# Reading an antibody interface with a Moritella viscosa RTX protein

Target sequence: MKLNKQKTALALLAVTTLWGCAPTEEEKKQKEEEEKNRPSISLQSVGTITEPVNGATSFPTTVSLSKTAAAKVTVQYAITPLTASGGSDFEVKTGLIEIPAGTLNADIDVTVYGDNVDENDEKFIISLSSPTNANMGNASQVITIMA

Starting antibody Fv: VH: QVQLQQSGADLVRPGASVKLSCTASGFTITRNYIHWVKQRPEQGLEWIGRIDPKNGSTKYAPKFQDKATLTADTSSNTAYLQLSSLTSEDTAVYYCGRIGRRSSWGQGTTLTVSS VL: DIVMTQSQKLMSTSVGDRVSITCKASQIVYTEVAWYQQKPGQSPKPLIYLASTRHTGVPDRFTGSGSGTDFTLTINNVQSDDLADYFCLQNFNDIYTFGAGTKLELK

The two are predicted to dock like this:
Amino acid sequence: MKLNKQKTALALLAVTTLWGCAPTEEEKKQKEEEEKNRPSISLQSVGTITEPVNGATSFPTTVSLSKTAAAKVTVQYAITPLTASGGSDFEVKTGLIEIPAGTLNADIDVTVYGDNVDENDEKFIISLSSPTNANMGNASQVITIMA
Amino acid sequence: QVQLQQSGADLVRPGASVKLSCTASGFTITRNYIHWVKQRPEQGLEWIGRIDPKNGSTKYAPKFQDKATLTADTSSNTAYLQLSSLTSEDTAVYYCGRIGRRSSWGQGTTLTVSS
Amino acid sequence: DIVMTQSQKLMSTSVGDRVSITCKASQIVYTEVAWYQQKPGQSPKPLIYLASTRHTGVPDRFTGSGSGTDFTLTINNVQSDDLADYFCLQNFNDIYTFGAGTKLELK
């Protein structure tokens, strides 16, 4: 009864103990162990991206789990300006990343624009928020567009 | 080959204004931010601000917002720092330069404000 | 404004030593830190950008490290020519700030 065992363990712990207001000491410990056993979700470091000669280039940035999860993991992401201009230097973007159960990573597509006019290196930020079924690890990074 | 040639030393009286120049060779200022930095005698470096000569956009440190004005003349490949209402606190060496991967700096201009 | 703190104002060392100069940001600046060397009467000379990348022509005995808030410039095999002031700079956002500087002298 593998499925019942896992469902029983979850029913004993995670999903059902919590109708009440304040958790018992035992319920608190069980929740803490469940959180310890969750994978962490992190942005892998990119650092820099080379500006294309002209037009647009898409680069993947990888969101990774420390280990596989039994349930689908989700996380919100945002690609927002720091010194770079949205729309002219890179694509401002938000969305939801889904990592299927039993898998380790997924990519956020990052689009950078080039016109070969400016030698300044410009910056934008990728951030993660509101993970489900994972603890937050490395939540953000600055990406430098190398002109 | 890359150079930023700054204007010569200047001696001015309190209350006056001064305009310091920074002429680039070996690169085009319209493709680069030009930064300005202040260094008082035997003290550290203070970032004043930067200009994007392509469009005239400026950013200033709050301390310099009412003291400094950054401009550029793209036809002469020259950036300018204007300082107003001079006091003895403005006695310093002023550097222009690029910051970051393409960093390069002028030789500095010594400004002395003396009553 | 982001404050860059260089806690050591003066460091004495000997030729051949290894010296570490630290810089702490008042908030996360990721890897957006540069290091400059300045000798008396000279312009600042760029050493490091993006926390750890050496500028062209900088000897490999100069290394930068750190991310987030804590940054280090390490000088291996210190030479007499390394007598100078060393400044960190954060260039994370639109308003840049320098550390107060660390003077390196030979003893």

The target, possibly a single domain of a larger protein, belongs to the RTX toxins and related calcium-binding proteins of Moritella viscosa. Numbering runs sequentially along each chain, not by an antibody scheme. Binder residues are marked heavy or light, and all others are the target's.

The heavy chain meets an acidic stretch of the target from Val117 to Glu122. The light chain covers strands bearing Lys123, Ile125 and Val142, along with a loop at Leu82 and Thr83. Structures and outcomes alike are computed rather than measured, with each effect drawn from comparing predicted interfaces. The starting design is the first running best.

## Step 1: Aspartate in place of light Tyr30

Light Tyr30, in CDR-L1, lies against Ile125, Ser140, Gln141 and Val142, and hydrogen-bonds to Ser140. Aspartate is predicted to make the binder far inferior to the running best, so tyrosine stays. The variant cannot be placed reliably on the target. A short, charged side chain probably cannot cover this partly hydrophobic surface.

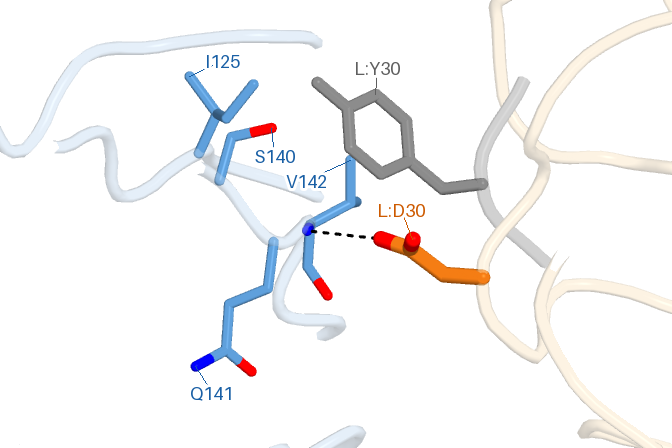
Aspartate (orange) replaces light Tyr30 (gray) beside target Ile125, Ser140, Gln141 and Val142 (blue). In every panel, a dashed line is a polar contact in that particular model; only those that persist from model to model count as bonds in the text.

## Step 2: Phenylalanine in place of heavy Tyr33, asparagine in place of light Tyr30

Heavy Tyr33, in CDR-H1, touches Asn120 and Glu122, hydrogen-bonding to the first through its backbone and the second through its hydroxyl. Light Tyr30 covers the strands around Val142. The predicted outcome is a large loss of affinity, and both mutations are dropped. No dependable binding arrangement emerges. Losing either the heavy hydroxyl or the light ring could be responsible.

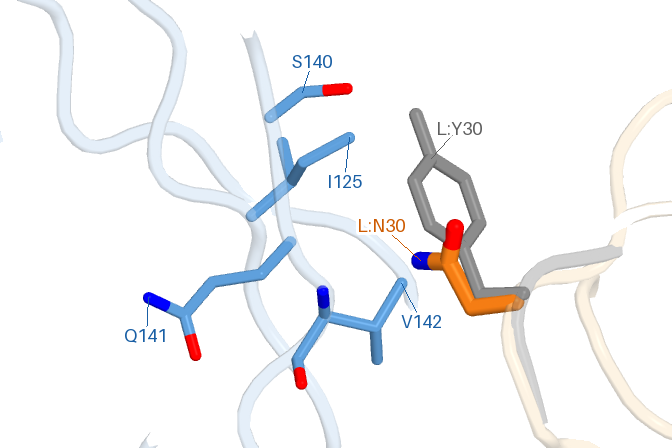
Asparagine replaces light Tyr30 near target Ile125, Ser140, Gln141 and Val142, with the variant overlaid on the earlier pose.

## Step 3: Phenylalanine in place of light Asp94

Light Asp94, in CDR-L3, only grazes Thr83. The phenylalanine variant binds better in the prediction and becomes the running best. Its ring rests on Thr83, although light Tyr30 loses contact with Ile125. Threonine's methyl group plausibly suits a nonpolar neighbour better than a carboxylate.

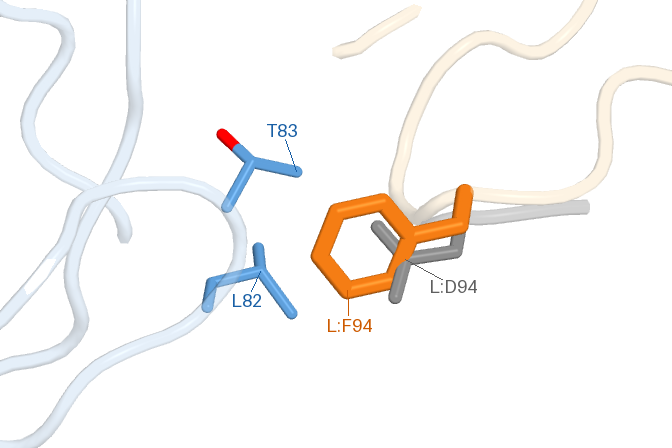
Phenylalanine replaces light Asp94 beside target Leu82 and Thr83.

## Step 4: Aspartate in place of light Asn91

Light Asn91, in CDR-L3, hydrogen-bonds through its backbone to Lys123. With aspartate, the binder ranks above the running best in predicted binding, and the mutation is kept. The backbone bond remains, a salt bridge to Lys123 forms, and light Asn93 settles against Leu82. The likely benefit is a complementary charge with almost no change in size.

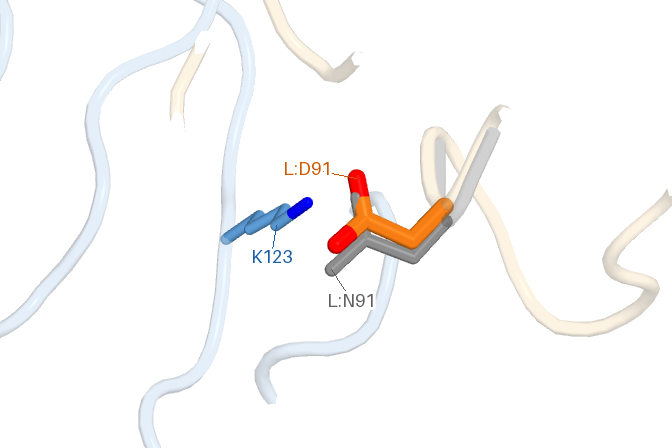
Aspartate replaces light Asn91 beside target Lys123.

## Step 5: Histidine in place of light Tyr30

Light Tyr30 now touches Ser140, Gln141 and Val142, still hydrogen-bonding to Ser140. Histidine impairs modelled binding and is set aside. It touches Ser140 and Val142 but loses the hydrogen bond and Gln141, while light Asn93 leaves Leu82. The smaller ring seems to lack tyrosine's reach.

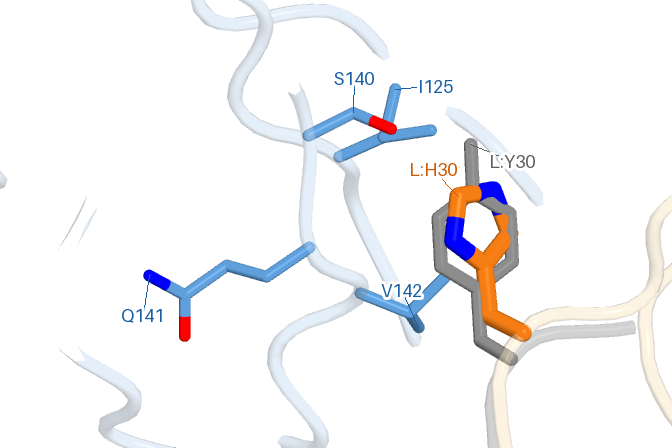
Histidine replaces light Tyr30 near target Ile125, Ser140, Gln141 and Val142.

## Step 6: Leucine in place of heavy Tyr33

Heavy Tyr33 rests against and hydrogen-bonds to both Asn120 and Glu122. Leucine is expected to render binding far weaker than in the running best, so it is dropped. The Asn120 contacts survive, but those with Glu122 vanish, and light Asn93 loses Leu82. Leucine has neither a ring nor a hydroxyl to offer the glutamate, which probably explains the cost.

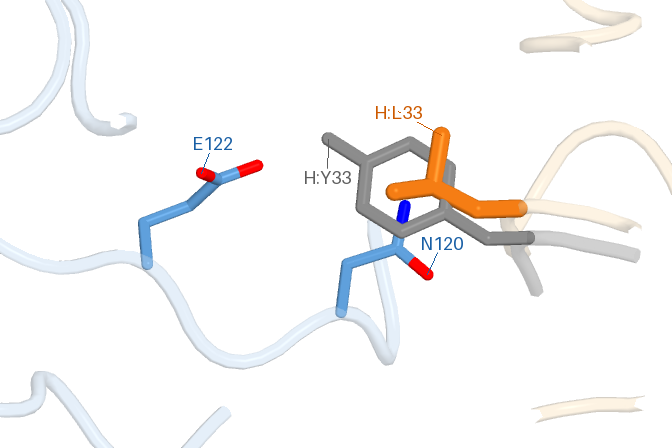
Leucine replaces heavy Tyr33 beside target Asn120 and Glu122.

## Step 7: Leucine in place of light Phe92, glycine in place of light Asn93

Both CDR-L3 residues touch Leu82, and light Phe92 also reaches Val142. In predicted binding, the pair leaves the design about on par with the running best, and neither is kept. Leucine holds Leu82 but loses Val142, while glycine merely brushes Leu82 and Thr83. The lost packing may matter little, or the mutations may offset each other.

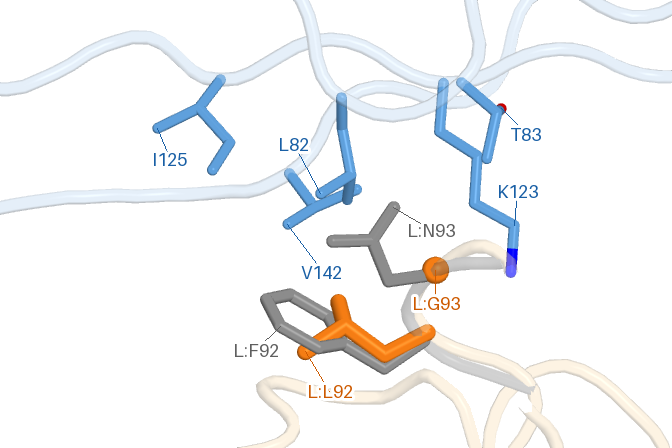
Leucine and glycine replace light Phe92 and light Asn93 near target Leu82, Thr83 and Val142.

## Step 8: Tryptophan in place of light Asp91

Light Asp91 holds Lys123 with a salt bridge and a backbone hydrogen bond. For tryptophan, the prediction is a large drop in affinity, so aspartate stays. The ring lies against Lys123 and the backbone bond persists, but the salt bridge is gone. New hydrogen bonds, from heavy Arg101 to Asp121 and light Glu32 to Thr144, do not compensate. Lost charge and added bulk probably both hurt.

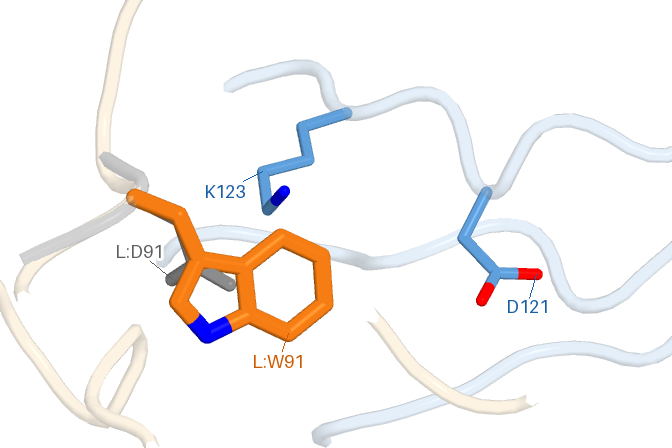
Tryptophan replaces light Asp91 near target Asp121 and Lys123.

## Step 9: Aspartate in place of light Asn93

Light Asn93 sits against Leu82. The aspartate variant is computed to bind about the same, and the running best stands. Aspartate keeps the Leu82 contact, suggesting that this position tolerates a negative charge without profiting from it.

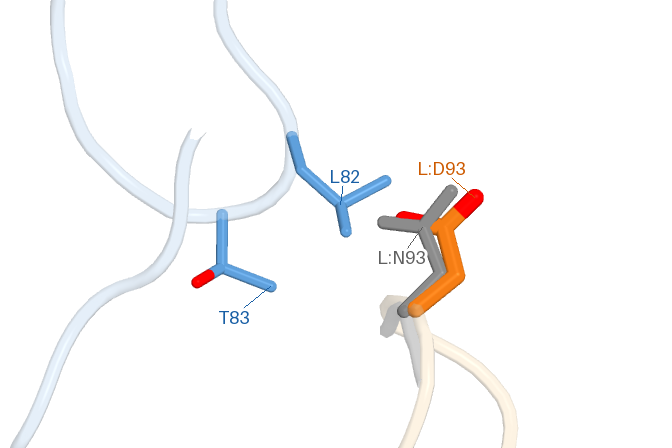
Aspartate replaces light Asn93 beside target Leu82 and Thr83.

## Step 10: Threonine in place of heavy Gly100, leucine in place of light Phe92

Heavy Gly100, in CDR-H3, has no consistent target contact, while light Phe92 touches Leu82 and Val142. With both mutations, predicted binding ranks above the running best, and both carry forward.

Threonine also makes no lasting contact, and leucine only skims Leu82, Thr83, Lys123 and Val142. Elsewhere, heavy Arg31 shifts its packing from Val117 to Asp118, heavy Lys54 also leans on Asp118, and light Tyr30 regains Ile125. A subtle reseating is possible, but the local contacts do not explain the gain, and neither mutation can be credited alone.

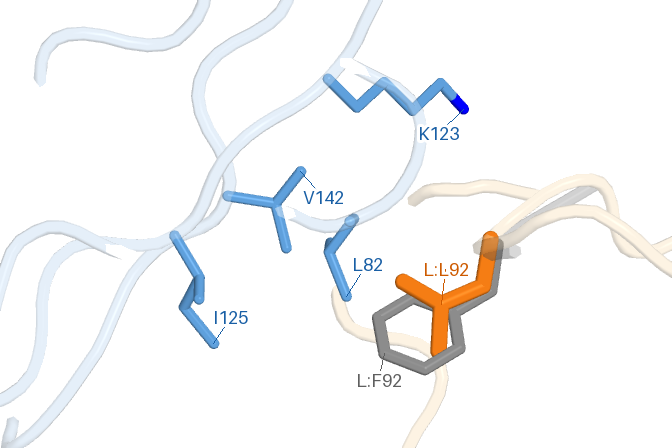
Leucine replaces light Phe92 near target Leu82, Lys123, Ile125 and Val142.

## Step 11: Alanine in place of light Asp91

Light Asp91 engages Lys123 through both charge and backbone. Alanine impairs predicted binding and is not kept. The backbone bond survives, but the salt bridge goes, as does the contact between light Asn93 and Leu82. Since asparagine, tryptophan and alanine each trail aspartate, charge appears to be what counts.

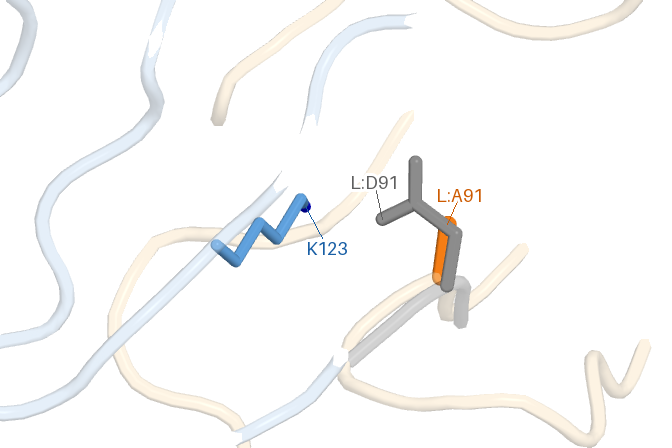
Alanine replaces light Asp91 beside target Lys123.

## Step 12: Arginine in place of light Leu92, methionine in place of light Phe94

Light Leu92 skims Leu82, Thr83, Lys123 and Val142, and light Phe94 rests on Thr83. Together the mutations are expected to weaken binding greatly, and both are discarded. Methionine still touches Thr83, while arginine grazes Leu82 and Lys123. Light Asp91 loses its backbone bond to Lys123, and heavy Lys54 its packing against Asp118. Repulsion between arginine and Lys123 is plausible, but losing the aromatic ring may also contribute.

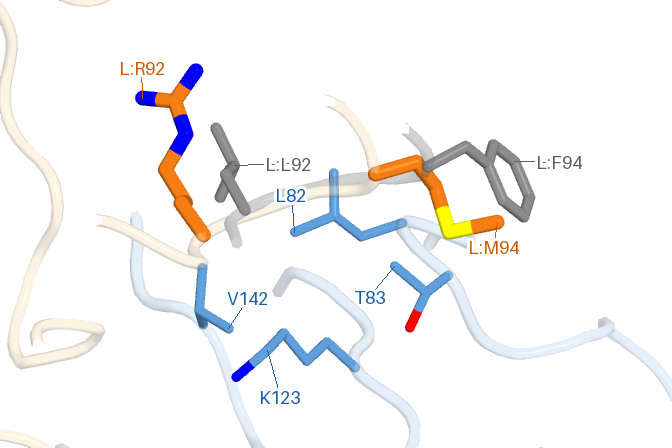
Arginine and methionine replace light Leu92 and light Phe94 near target Leu82, Thr83, Lys123 and Val142.

## Step 13: Tyrosine in place of heavy Arg101

Heavy Arg101, in CDR-H3, forms a salt bridge with Asp121, touches Met146 and hydrogen-bonds to the Ala147 backbone. Tyrosine makes modelled binding far inferior to the running best, so arginine stays.

The ring contacts Thr48, Thr144 and Met146, with a hydrogen bond to Thr144. Heavy Arg102 takes over Asp121, but heavy Arg31 loses hydrogen bonds to the backbones of Asn116, Val117 and Glu119. The new contacts seem to come at the expense of the grip on the acidic loop.

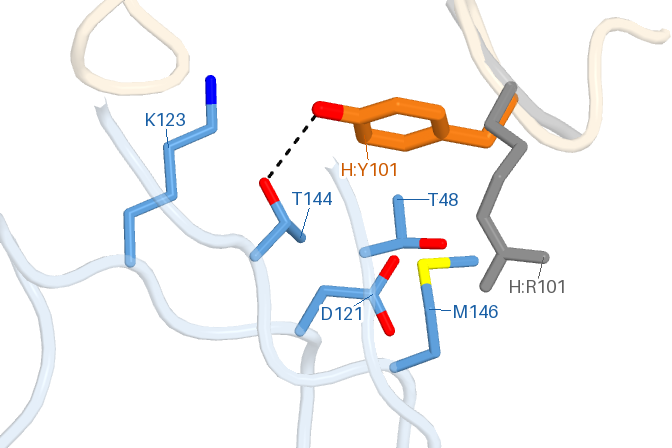
Tyrosine replaces heavy Arg101 near target Thr48, Asp121, Thr144 and Met146, with the old binder overlaid on the new pose.

## Step 14: Glycine in place of light Glu32

Light Glu32, in CDR-L1, lies against Lys123 and Val142 and forms a salt bridge with the lysine. The predicted outcome is a large loss of affinity, so glutamate stays. Glycine has no stable hold on the target, and packing against Asp118 and Leu82 diminishes elsewhere. Losing both charge pairing and surface coverage is the likely cause.

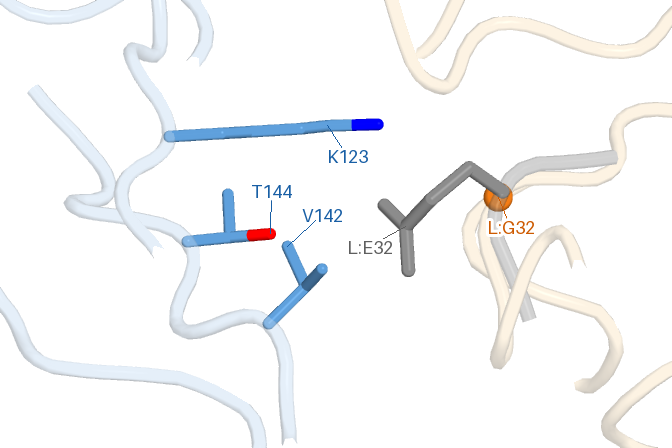
Glycine replaces light Glu32 near target Lys123, Val142 and Thr144.

## The final design and what the target wants

The overall best comes from step 10 and is predicted to bind far better than the start. It carries threonine in place of heavy Gly100, aspartate in place of light Asn91, leucine in place of light Phe92 and phenylalanine in place of light Asp94.

Final sequence: VH: QVQLQQSGADLVRPGASVKLSCTASGFTITRNYIHWVKQRPEQGLEWIGRIDPKNGSTKYAPKFQDKATLTADTSSNTAYLQLSSLTSEDTAVYYCGRITRRSSWGQGTTLTVSS VL: DIVMTQSQKLMSTSVGDRVSITCKASQIVYTEVAWYQQKPGQSPKPLIYLASTRHTGVPDRFTGSGSGTDFTLTINNVQSDDLADYFCLQDLNFIYTFGAGTKLELK

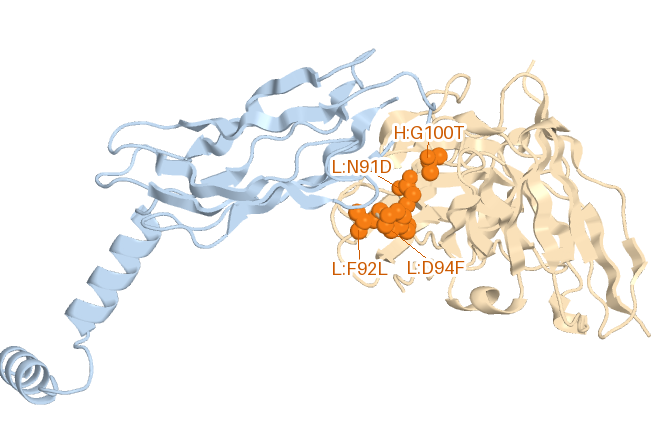
The final complex shows the target in pale blue, the binder in pale orange and the changed side chains as orange spheres.

The predictions favor matching charges in two regions. The target's acidic loop takes basic residues: heavy Lys54 pairs with Asp118, heavy Arg31 and heavy Arg98 with Glu119, and heavy Arg101 with Asp121, though only the last is tested by mutation. Target Lys123 takes two acids, light Glu32 and light Asp91.

They also favor tyrosine at heavy 33 and light 30, combining packing with hydrogen bonds to Glu122 and Ser140 respectively, and phenylalanine at light 94 against Thr83. Light 93 appears tolerant, while heavy Thr100 and light Leu92 are supported only as a pair. The predictions argue against shrinking either tyrosine, removing the acids around Lys123, trading heavy Arg101 for tyrosine and, less certainly, putting a positive charge at light 92.